An arginine stands on a helix of rice (Oryza) magnesium-dependent phosphatase-1, just past an acidic loop. The site around it, which also takes in a tyrosine and two tryptophans, is the target of a 91-residue helical minibinder.

Target sequence: MESRARARRDVSIERVDEPSQSNPRARRRARPPPAAAAAAAEALQILGRFEALPRLVVFDLDHTIWPLYCDCCSIGDSPRLFRHAKGIMCALKEKGIAMAVSSRSSTPDIANAFLDKLELQPMFVTKEIFDSWTHKTEHFQRIQRTTGIPYESMLFFDDEHRNFATVSKMGVTSILVDWDGGVNLEMFKLGLNNFAAKFAASSTDKDEQTSFNG

Starting binder: GIKAAIAELFAKTEALIAFIAANADPDNEEGMVKLATAQHRYNYLKGDFQPMLADGGTTEEDFEVLFLDVLALYEKALELQAEQEEARRRQ

Predicted starting complex, target first:
């Protein structure tokens, strides 16, 4: 018995002509969910503590911003983000810090559909979503080529050692997140601390080169 | 060396996940989600290993970082087993 076809017909046909999306959707942008707003406020306070900030923050997708593998999903599914992820991205956007995606997903159509549903596409200046067997070296080569931003000005979040280790060797400040919790405010603060510490160490080396024993 | 160590670690991890699955409480929703995630991550990592073995361009460093990811999964599985045992003890 196929009674499900009737319900699907009712949904798609009856409310096709809802054209006034252009003006009421400002509510969603202006008033994020309470948890996202609180996370965004805290992320902004964290950012304000640092003089040295990354020029680009690169996010993995699966088990970094959302608690799923998109290749286990259907394109019609309704994804959710980890609790702090939206707020962190909103704070970065407000500070004018560029964001990018680096994902080894074999289903870029599903990944992009989920980014659309979560209204995240405008957050990213570039996205590299393509399958590779080992690590993200090529993803980051493409990101650097497209953005012109040096690796030493990048901060990266990922849940896999393979990506963390190889991208770190390229000069990108990288944070390994727990795949059960993904990116959160604690990991965000750790990333900014590590980025700033790396910058300070580079500056100290330059200052030492100009010192004299007089 | 490293290829054999990875294969052995995959075997240990598979056995541990299977043990956790056999003892899973379907009413422990958080535990069931963690188990499913571990199972998928195992399949994902294992699926990369075979092509890497066949690909002449795969370096020893590529295998070393894969080992770290398999080790991290094994350690997470141990944590899940401990959580499962603790939950059972409270019943």
């Amino acid at each position: 018995m196929e009674s499900r076809a009737r319900a699907r017909r009712d949904v798609s046909i009856e409310r096709v002509d809802e054209p006034s999306q252009s003006n009421p959707r400002a509510r969603r942008r202006a008033r994020p969910p309470p948890a996202a707003a609180a996370a965004a406020a805290e992320a902004l306070q964290i950012l304000g503590r640092f003089e040295a900030l990354p020029r680009l923050v690169v996010f993995d997708l699966d088990h970094t911003i959302w608690p799923l593998y998109c290749d286990c999903c259907s394109i019609g599914d309704s994804p959710r983000l980890f609790r702090h992820a939206k707020g962190i991205m909103c704070a970065l956007k407000e500070k004018g810090i560029a964001m990018a995606v680096s994902s080894r997903s074999s289903t870029p159509d599903i990944a992009n559909a989920f980014l659309d549903k979560l209204e995240l596409q405008p957050m990213f200046v570039t996205k590299e979503i393509f399958d590779s067997w080992t690590h993200k070296t090529e993803h980051f080569q493409r990101i650097q080529r497209t953005t012109g931003i040096p690796y030493e000005s990048m901060l990266f979040f990922d849940d896999e050692h393979r990506n963390f280790a190889t991208v770190s060797k390229m000069g990108v400040t990288s944070i390994l997140v727990d795949w059960d919790g993904g990116v959160n405010l604690e990991m965000f603060k750790l990333g900014l601390n590590n980025f700033a510490a790396k910058f300070a160490a580079s500056s100290t080396d330059k200052d030492e080169q100009t010192s004299f024993n007089g | 060396g490293i290829k054999a160590a990875i294969a052995e670690l995959f075997a240990k991890t598979e056995a541990l996940i299977a043990f956790i699955a056999a003892n899973a409480d379907p009413d422990n929703e958080e535990g069931m989600v963690k188990l499913a995630t571990a199972q998928h991550r195992y399949n994902y990592l294992k699926g990369d290993f075979q092509p890497m073995l066949a690909d002449g361009g795969t370096t020893e460093e590529d295998f070393e970082v894969l080992f770290l990811d398999v080790l991290a999964l094994y350690e997470k599985a141990l944590e899940l087993q401990a959580e499962q045992e603790e939950a059972r003890r409270r019943q």

Every structure and every change in binding here is computed, not measured. Each mutant is compared with the baseline, the best design so far, and its substitutions carry forward only if it becomes the new baseline.

Binder Asp48, on helix 2, forms salt bridges with target Arg104 and Arg162. Is there any binding benefit from Asp48 to Gly? None, it is a predicted liability. Glycine only grazes target Trp133. The lost charge pairing is the likely cost, and glycine may also loosen the helix.

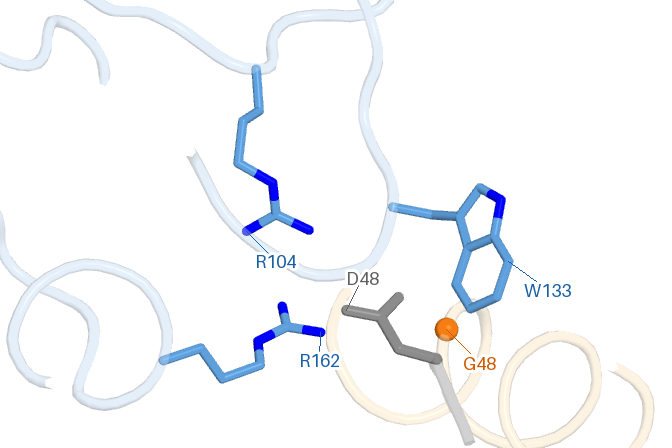
Binder Asp48 to Gly, with the old side chain in gray, the new residue in orange and target Arg104, Trp133 and Arg162 in blue. Each close-up shows one of several predicted models, with close polar atoms joined by dashes; the discussion ignores those that don't recur across predictions.

On helix 3, binder Glu61 pairs with target Lys169. Does a mutant combining Glu61 to His with Asp48 to Ile, at the arginine-facing position, hold on as well as before? No, it is predicted to hold less well. Ile48 rests against target Arg162, His61 brushes target Ala165, and binder His40 loses its hydrogen bond to target Asp71. The missing salt bridges probably matter, though neither substitution can be singled out.

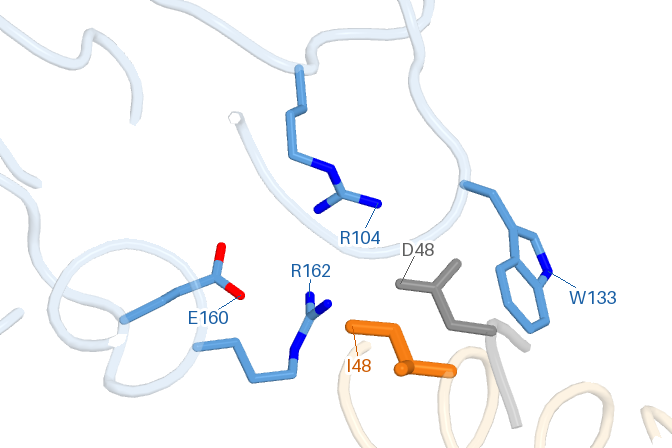
Binder Asp48 to Ile, beside target Arg104, Trp133, Glu160 and Arg162.

Binder Asp69, on helix 3, lies against target Glu160 despite their like charges. It hydrogen-bonds to target His161 and the backbone of His161 and Arg162, and forms a salt bridge with that arginine. How would Asp69 to Asn change engagement? It greatly weakens predicted engagement, and no reliable bound structure emerges. Asparagine has nearly the same shape, which suggests that this network needs the negative charge.

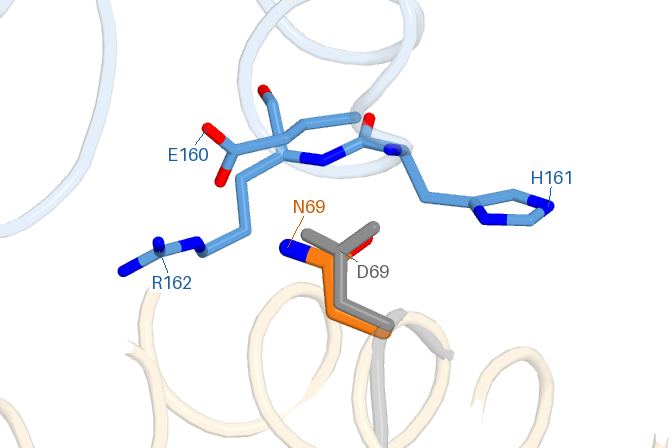
Binder Asp69 to Asn, overlaid on the earlier design's pose, with target Glu160, His161 and Arg162.

Binder Arg41, on helix 2, touches target Tyr69 and Trp179, hydrogen-bonds to that tyrosine and the backbone of target Asp159, and pairs with the aspartate's charge. If Arg41 to Glu were the only difference, would binding stay the same? No, it is expected to fall sharply. Glu41 keeps only the tyrosine contacts, and binder Tyr44 loses its hydrogen bond to target Glu160. An acid probably suits this acidic loop poorly.

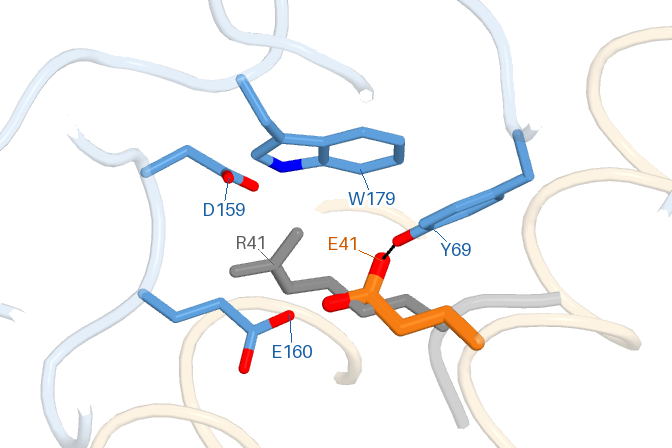
Binder Arg41 to Glu, among target Tyr69, Asp159, Glu160 and Trp179.

Binder Leu45, on helix 2, skims target Glu160 and Arg162. On helix 3, binder Asp62 brushes target His135 and binder Val65 leans on target Arg162. Is anything gained from Leu45 to Arg, Asp62 to Ser and Val65 to Leu together? No, the set is a predicted liability. Arg45 pairs with target Glu160, which binder Tyr44 releases. Ser62 makes no lasting contact, while Leu65 meets target Arg162 and Ala165. Repulsion between the new arginine and nearby target Arg162 may outweigh the added contacts.

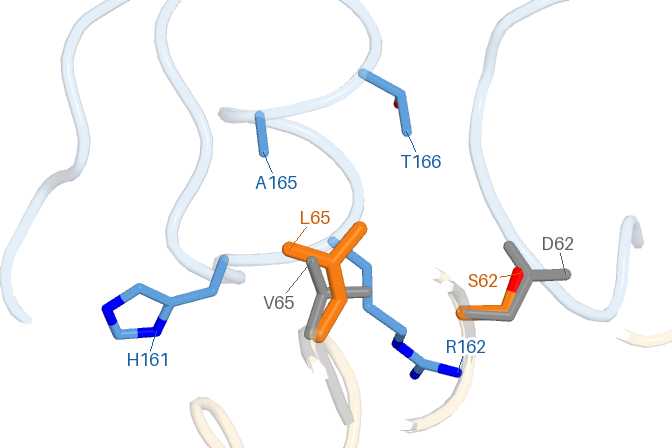
Binder Val65 to Leu and Asp62 to Ser, with the old binder overlaid on the new pose near target His161, Arg162, Ala165 and Thr166.

Binder Ala38 on helix 2 and Asp55 in a loop lightly touch target Trp179 and Trp133, respectively. With Ala38 to Ser, Asp55 to Glu and Glu61 to Pro, which replaces the partner of target Lys169, does the binder hold on as well? Yes, and even better in the prediction, so this mutant becomes the baseline. Glu55 settles against target Trp133, Ser38 has no steady contact, and Pro61 gives up the salt bridge. These contacts do not clearly explain the gain.

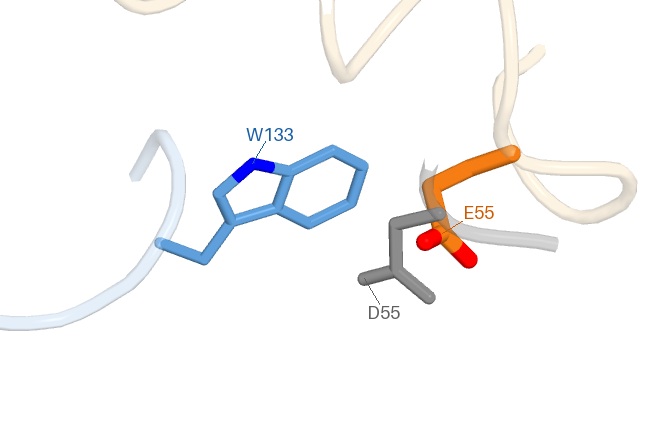
Binder Asp55 to Glu, next to target Trp133.

Binder Lys76, on helix 3, forms salt bridges with target Asp178 and Asp180 and lies along target Trp179. What would Lys76 to Tyr do to engagement? It weakens modelled engagement. Tyrosine keeps the tryptophan contact but has no charge for the aspartates, a likely reason. Binder Arg41 also loses its backbone hydrogen bond to target Asp159, and binder Ala72 leaves target Trp179.

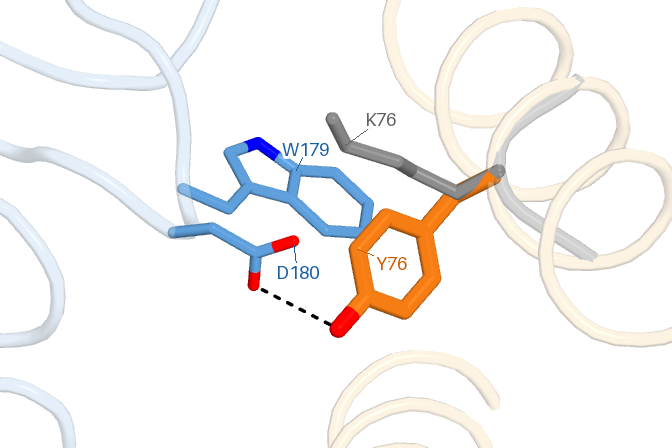
Binder Lys76 to Tyr, with the old binder overlaid on the new pose near target Trp179 and Asp180.

Binder Met52, on helix 2, rests on target Trp133 and Thr134, while binder Arg41 pairs with target Asp159. If Arg41 to Met and Met52 to Trp were the only differences, would binding hold steady? No, computed binding drops steeply, and the binder cannot be placed with confidence. Losing the arginine's charge fits the earlier glutamate result, but the bulky tryptophan could also contribute.

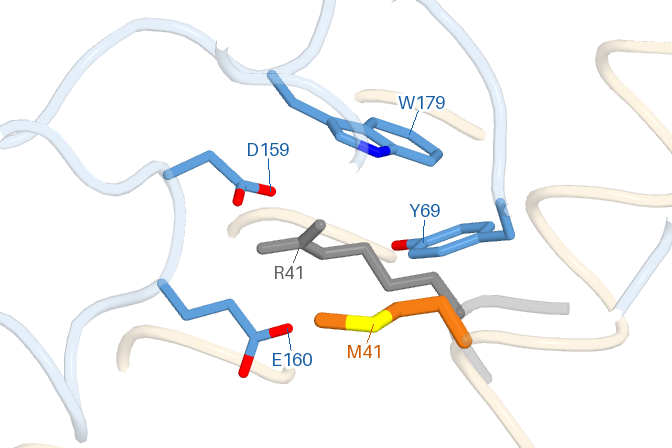
Binder Arg41 to Met, with target Tyr69, Asp159, Glu160 and Trp179.

Around target Arg162, binder Leu45 makes a glancing contact, Asp48 a salt bridge, and Leu66 of helix 3 a packing contact. Does binding benefit from Leu45 to Glu, Asp48 to Glu and Leu66 to Ile? No, they are a large predicted liability, leaving the bound arrangement uncertain. Glu45 may repel target Glu160, or the longer acid at position 48 may fit badly, but the three effects cannot be separated.

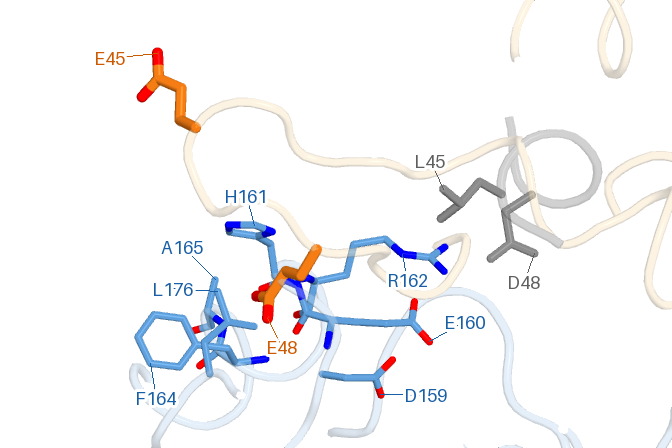
Binder Asp48 to Glu and Leu45 to Glu, overlaid on the earlier design's pose, with target residues including Asp159, Glu160, His161 and Arg162.

Binder His40, on helix 2, sits against target Tyr69 and Cys72 and hydrogen-bonds to target Asp71. Does the His40 to Tyr mutant hold on as well as before? Yes, about as well by prediction, and the baseline keeps histidine. Tyrosine makes the same contacts, probably because it too offers a flat ring with a hydrogen-bond donor.

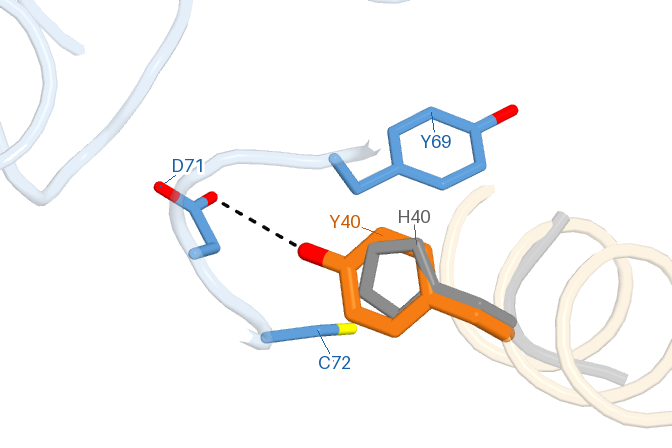
Binder His40 to Tyr, beside target Tyr69, Asp71 and Cys72.

How would engagement change with Asp48 to Gln, at the binder position that bridges target Arg104 and Arg162? It is predicted to weaken greatly. Gln48 hydrogen-bonds to target Glu160 instead, and binder Asp69 loses its salt bridge to target Arg162. Binder Met52 leaves target Thr134, and binder Thr37 takes over from Ala72 against target Trp179. This wider disturbance may explain why glutamine costs so much.

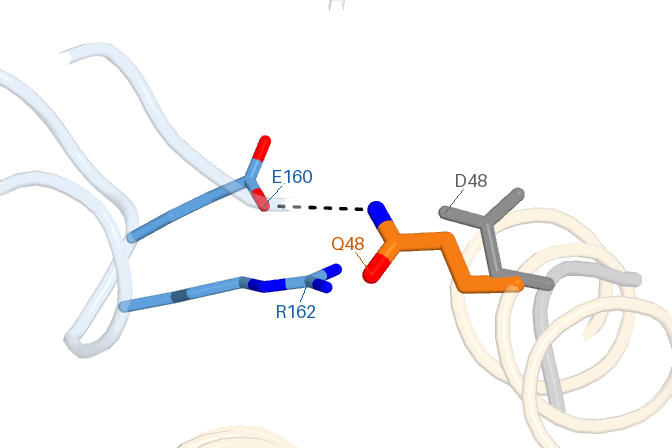
Binder Asp48 to Gln, with the old binder overlaid on the new pose near target Glu160 and Arg162.

Binder Lys76 spans target Asp178, Trp179 and Asp180 in the baseline. With Lys76 to Ile as the sole difference, would binding remain the same? No, a large decrease is predicted. Isoleucine touches only the tryptophan, and the binder shifts: its Thr37 meets target Trp179 as its Ala72 withdraws, and its Arg41 leans on target Tyr69. As with tyrosine, packing seems unable to replace the positive charge.

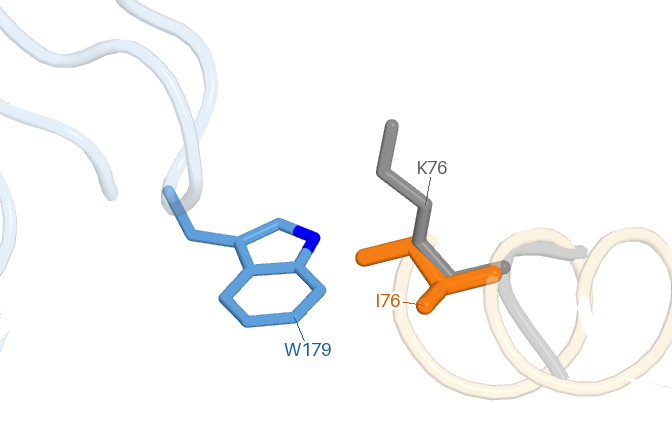
Binder Lys76 to Ile, with the old binder overlaid on the new pose near target Trp179.

Binder Glu55 lies against target Trp133, and binder Pro61 scarcely reaches target Lys169. Is there any benefit from Glu55 to Asp with Pro61 to Glu? Yes, a predicted benefit, and this becomes the baseline. Asp55 keeps the tryptophan contact, while Glu61 restores the salt bridge and removes a proline from a helix, both plausible advantages. Only Ala38 to Ser now separates this design from the start, so it accounts for the net gain, though its contacts do not show why.

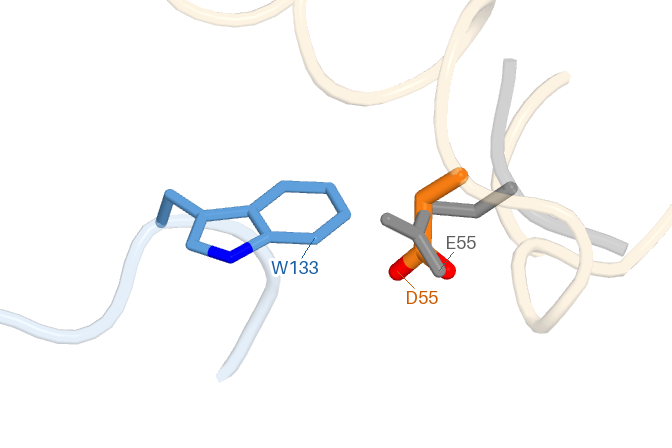
Binder Glu55 to Asp, next to target Trp133.

Binder Asp55 now rests on target Trp133, and binder Val65 on target Arg162. Does a mutant with Asp55 to Trp and Val65 to Arg keep its hold? No, it is expected to hold far less well, and no dependable pose is found. Arg65 might repel the target's arginine, or Trp55 might crowd the loop.

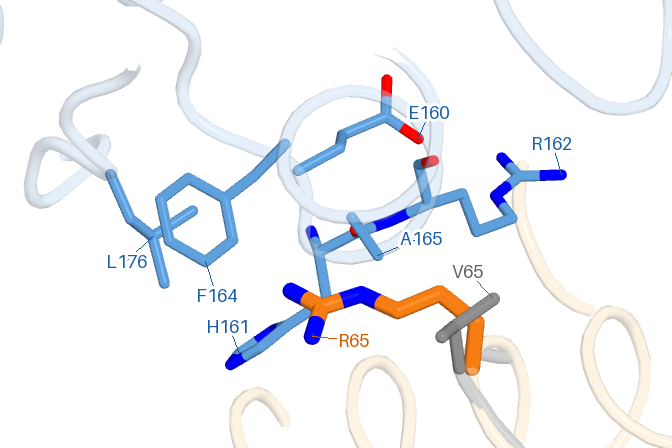
Binder Val65 to Arg, overlaid on the earlier design's pose, with target residues including Glu160, His161, Arg162 and Ala165.

Binder Asp69 has its polar network with target His161 and Arg162. How would Asp69 to Ala alter engagement? It weakens computed engagement severely. Alanine retains only packing against the histidine. The binder's Tyr44 also loses its hydrogen bond to target Glu160, its Asp48 the salt bridge to target Arg104, and its Glu61 the packing against target Lys169. Together with the asparagine result, this points to a need for the carboxylate.

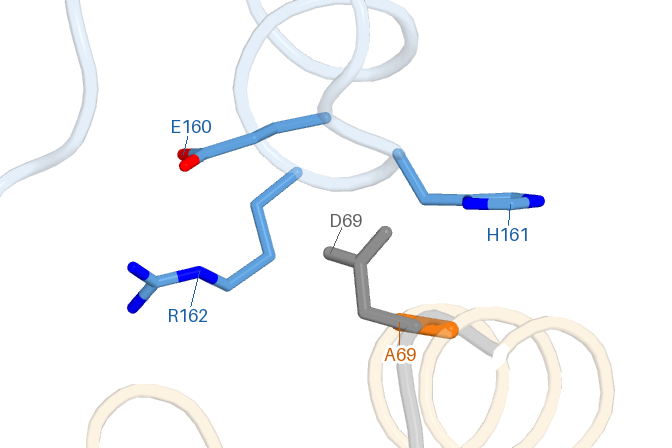
Binder Asp69 to Ala, with target Glu160, His161 and Arg162.

Binder Pro51, on helix 2, only brushes target Trp133 in the baseline. If Pro51 to Gln were the only difference, would binding stay the same? No, it is predicted to increase, making this the new baseline. Gln51 lies against the tryptophan. Binder Tyr44 gains packing with target Tyr69 but loses a hydrogen bond to target Arg104, and binder Asp48 nestles against target Arg162. Glutamine's longer reach and greater ease in a helix are likely reasons.

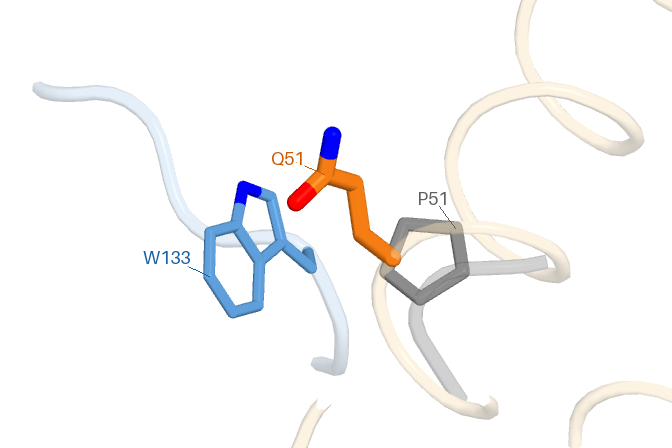
Binder Pro51 to Gln, beside target Trp133.

This mutant is the best design overall. It differs from the start by Ala38 to Ser and Pro51 to Gln, and is predicted to bind far better.

Final binder: GIKAAIAELFAKTEALIAFIAANADPDNEEGMVKLATSQHRYNYLKGDFQQMLADGGTTEEDFEVLFLDVLALYEKALELQAEQEEARRRQ

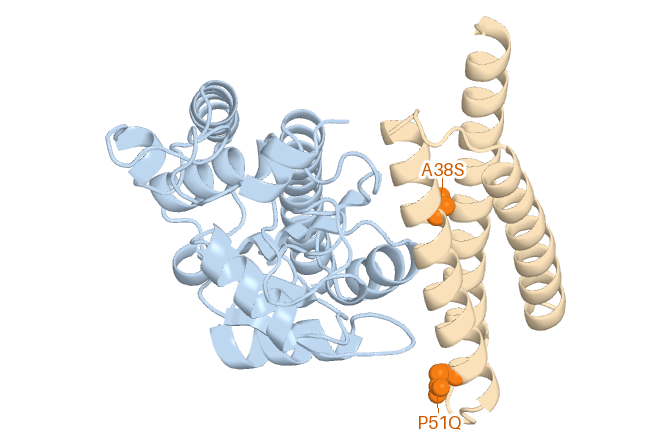
The whole final complex, with the target in pale blue, the binder in pale orange and the side chains that differ from the start as orange spheres.

The predictions favor a binder whose helices 2 and 3 match the target's charges patch by patch. Binder positions 48 and 69 call for aspartate, the first facing target Arg104 and Arg162, the second target His161 and Arg162. Positions 41 and 76 call for long, positive side chains that also touch target Trp179: arginine toward target Asp159, and lysine toward target Asp178 and Asp180.

Around that core, the predictions favor glutamine at binder position 51 against target Trp133 and serine at 38, and accept histidine or tyrosine at 40. Glutamate at 61 probably helps opposite target Lys169, though it is never varied alone. They argue against neutralizing or reversing the core charges, even where packing survives, and more tentatively against helix prolines or extra positive charge near target Arg162.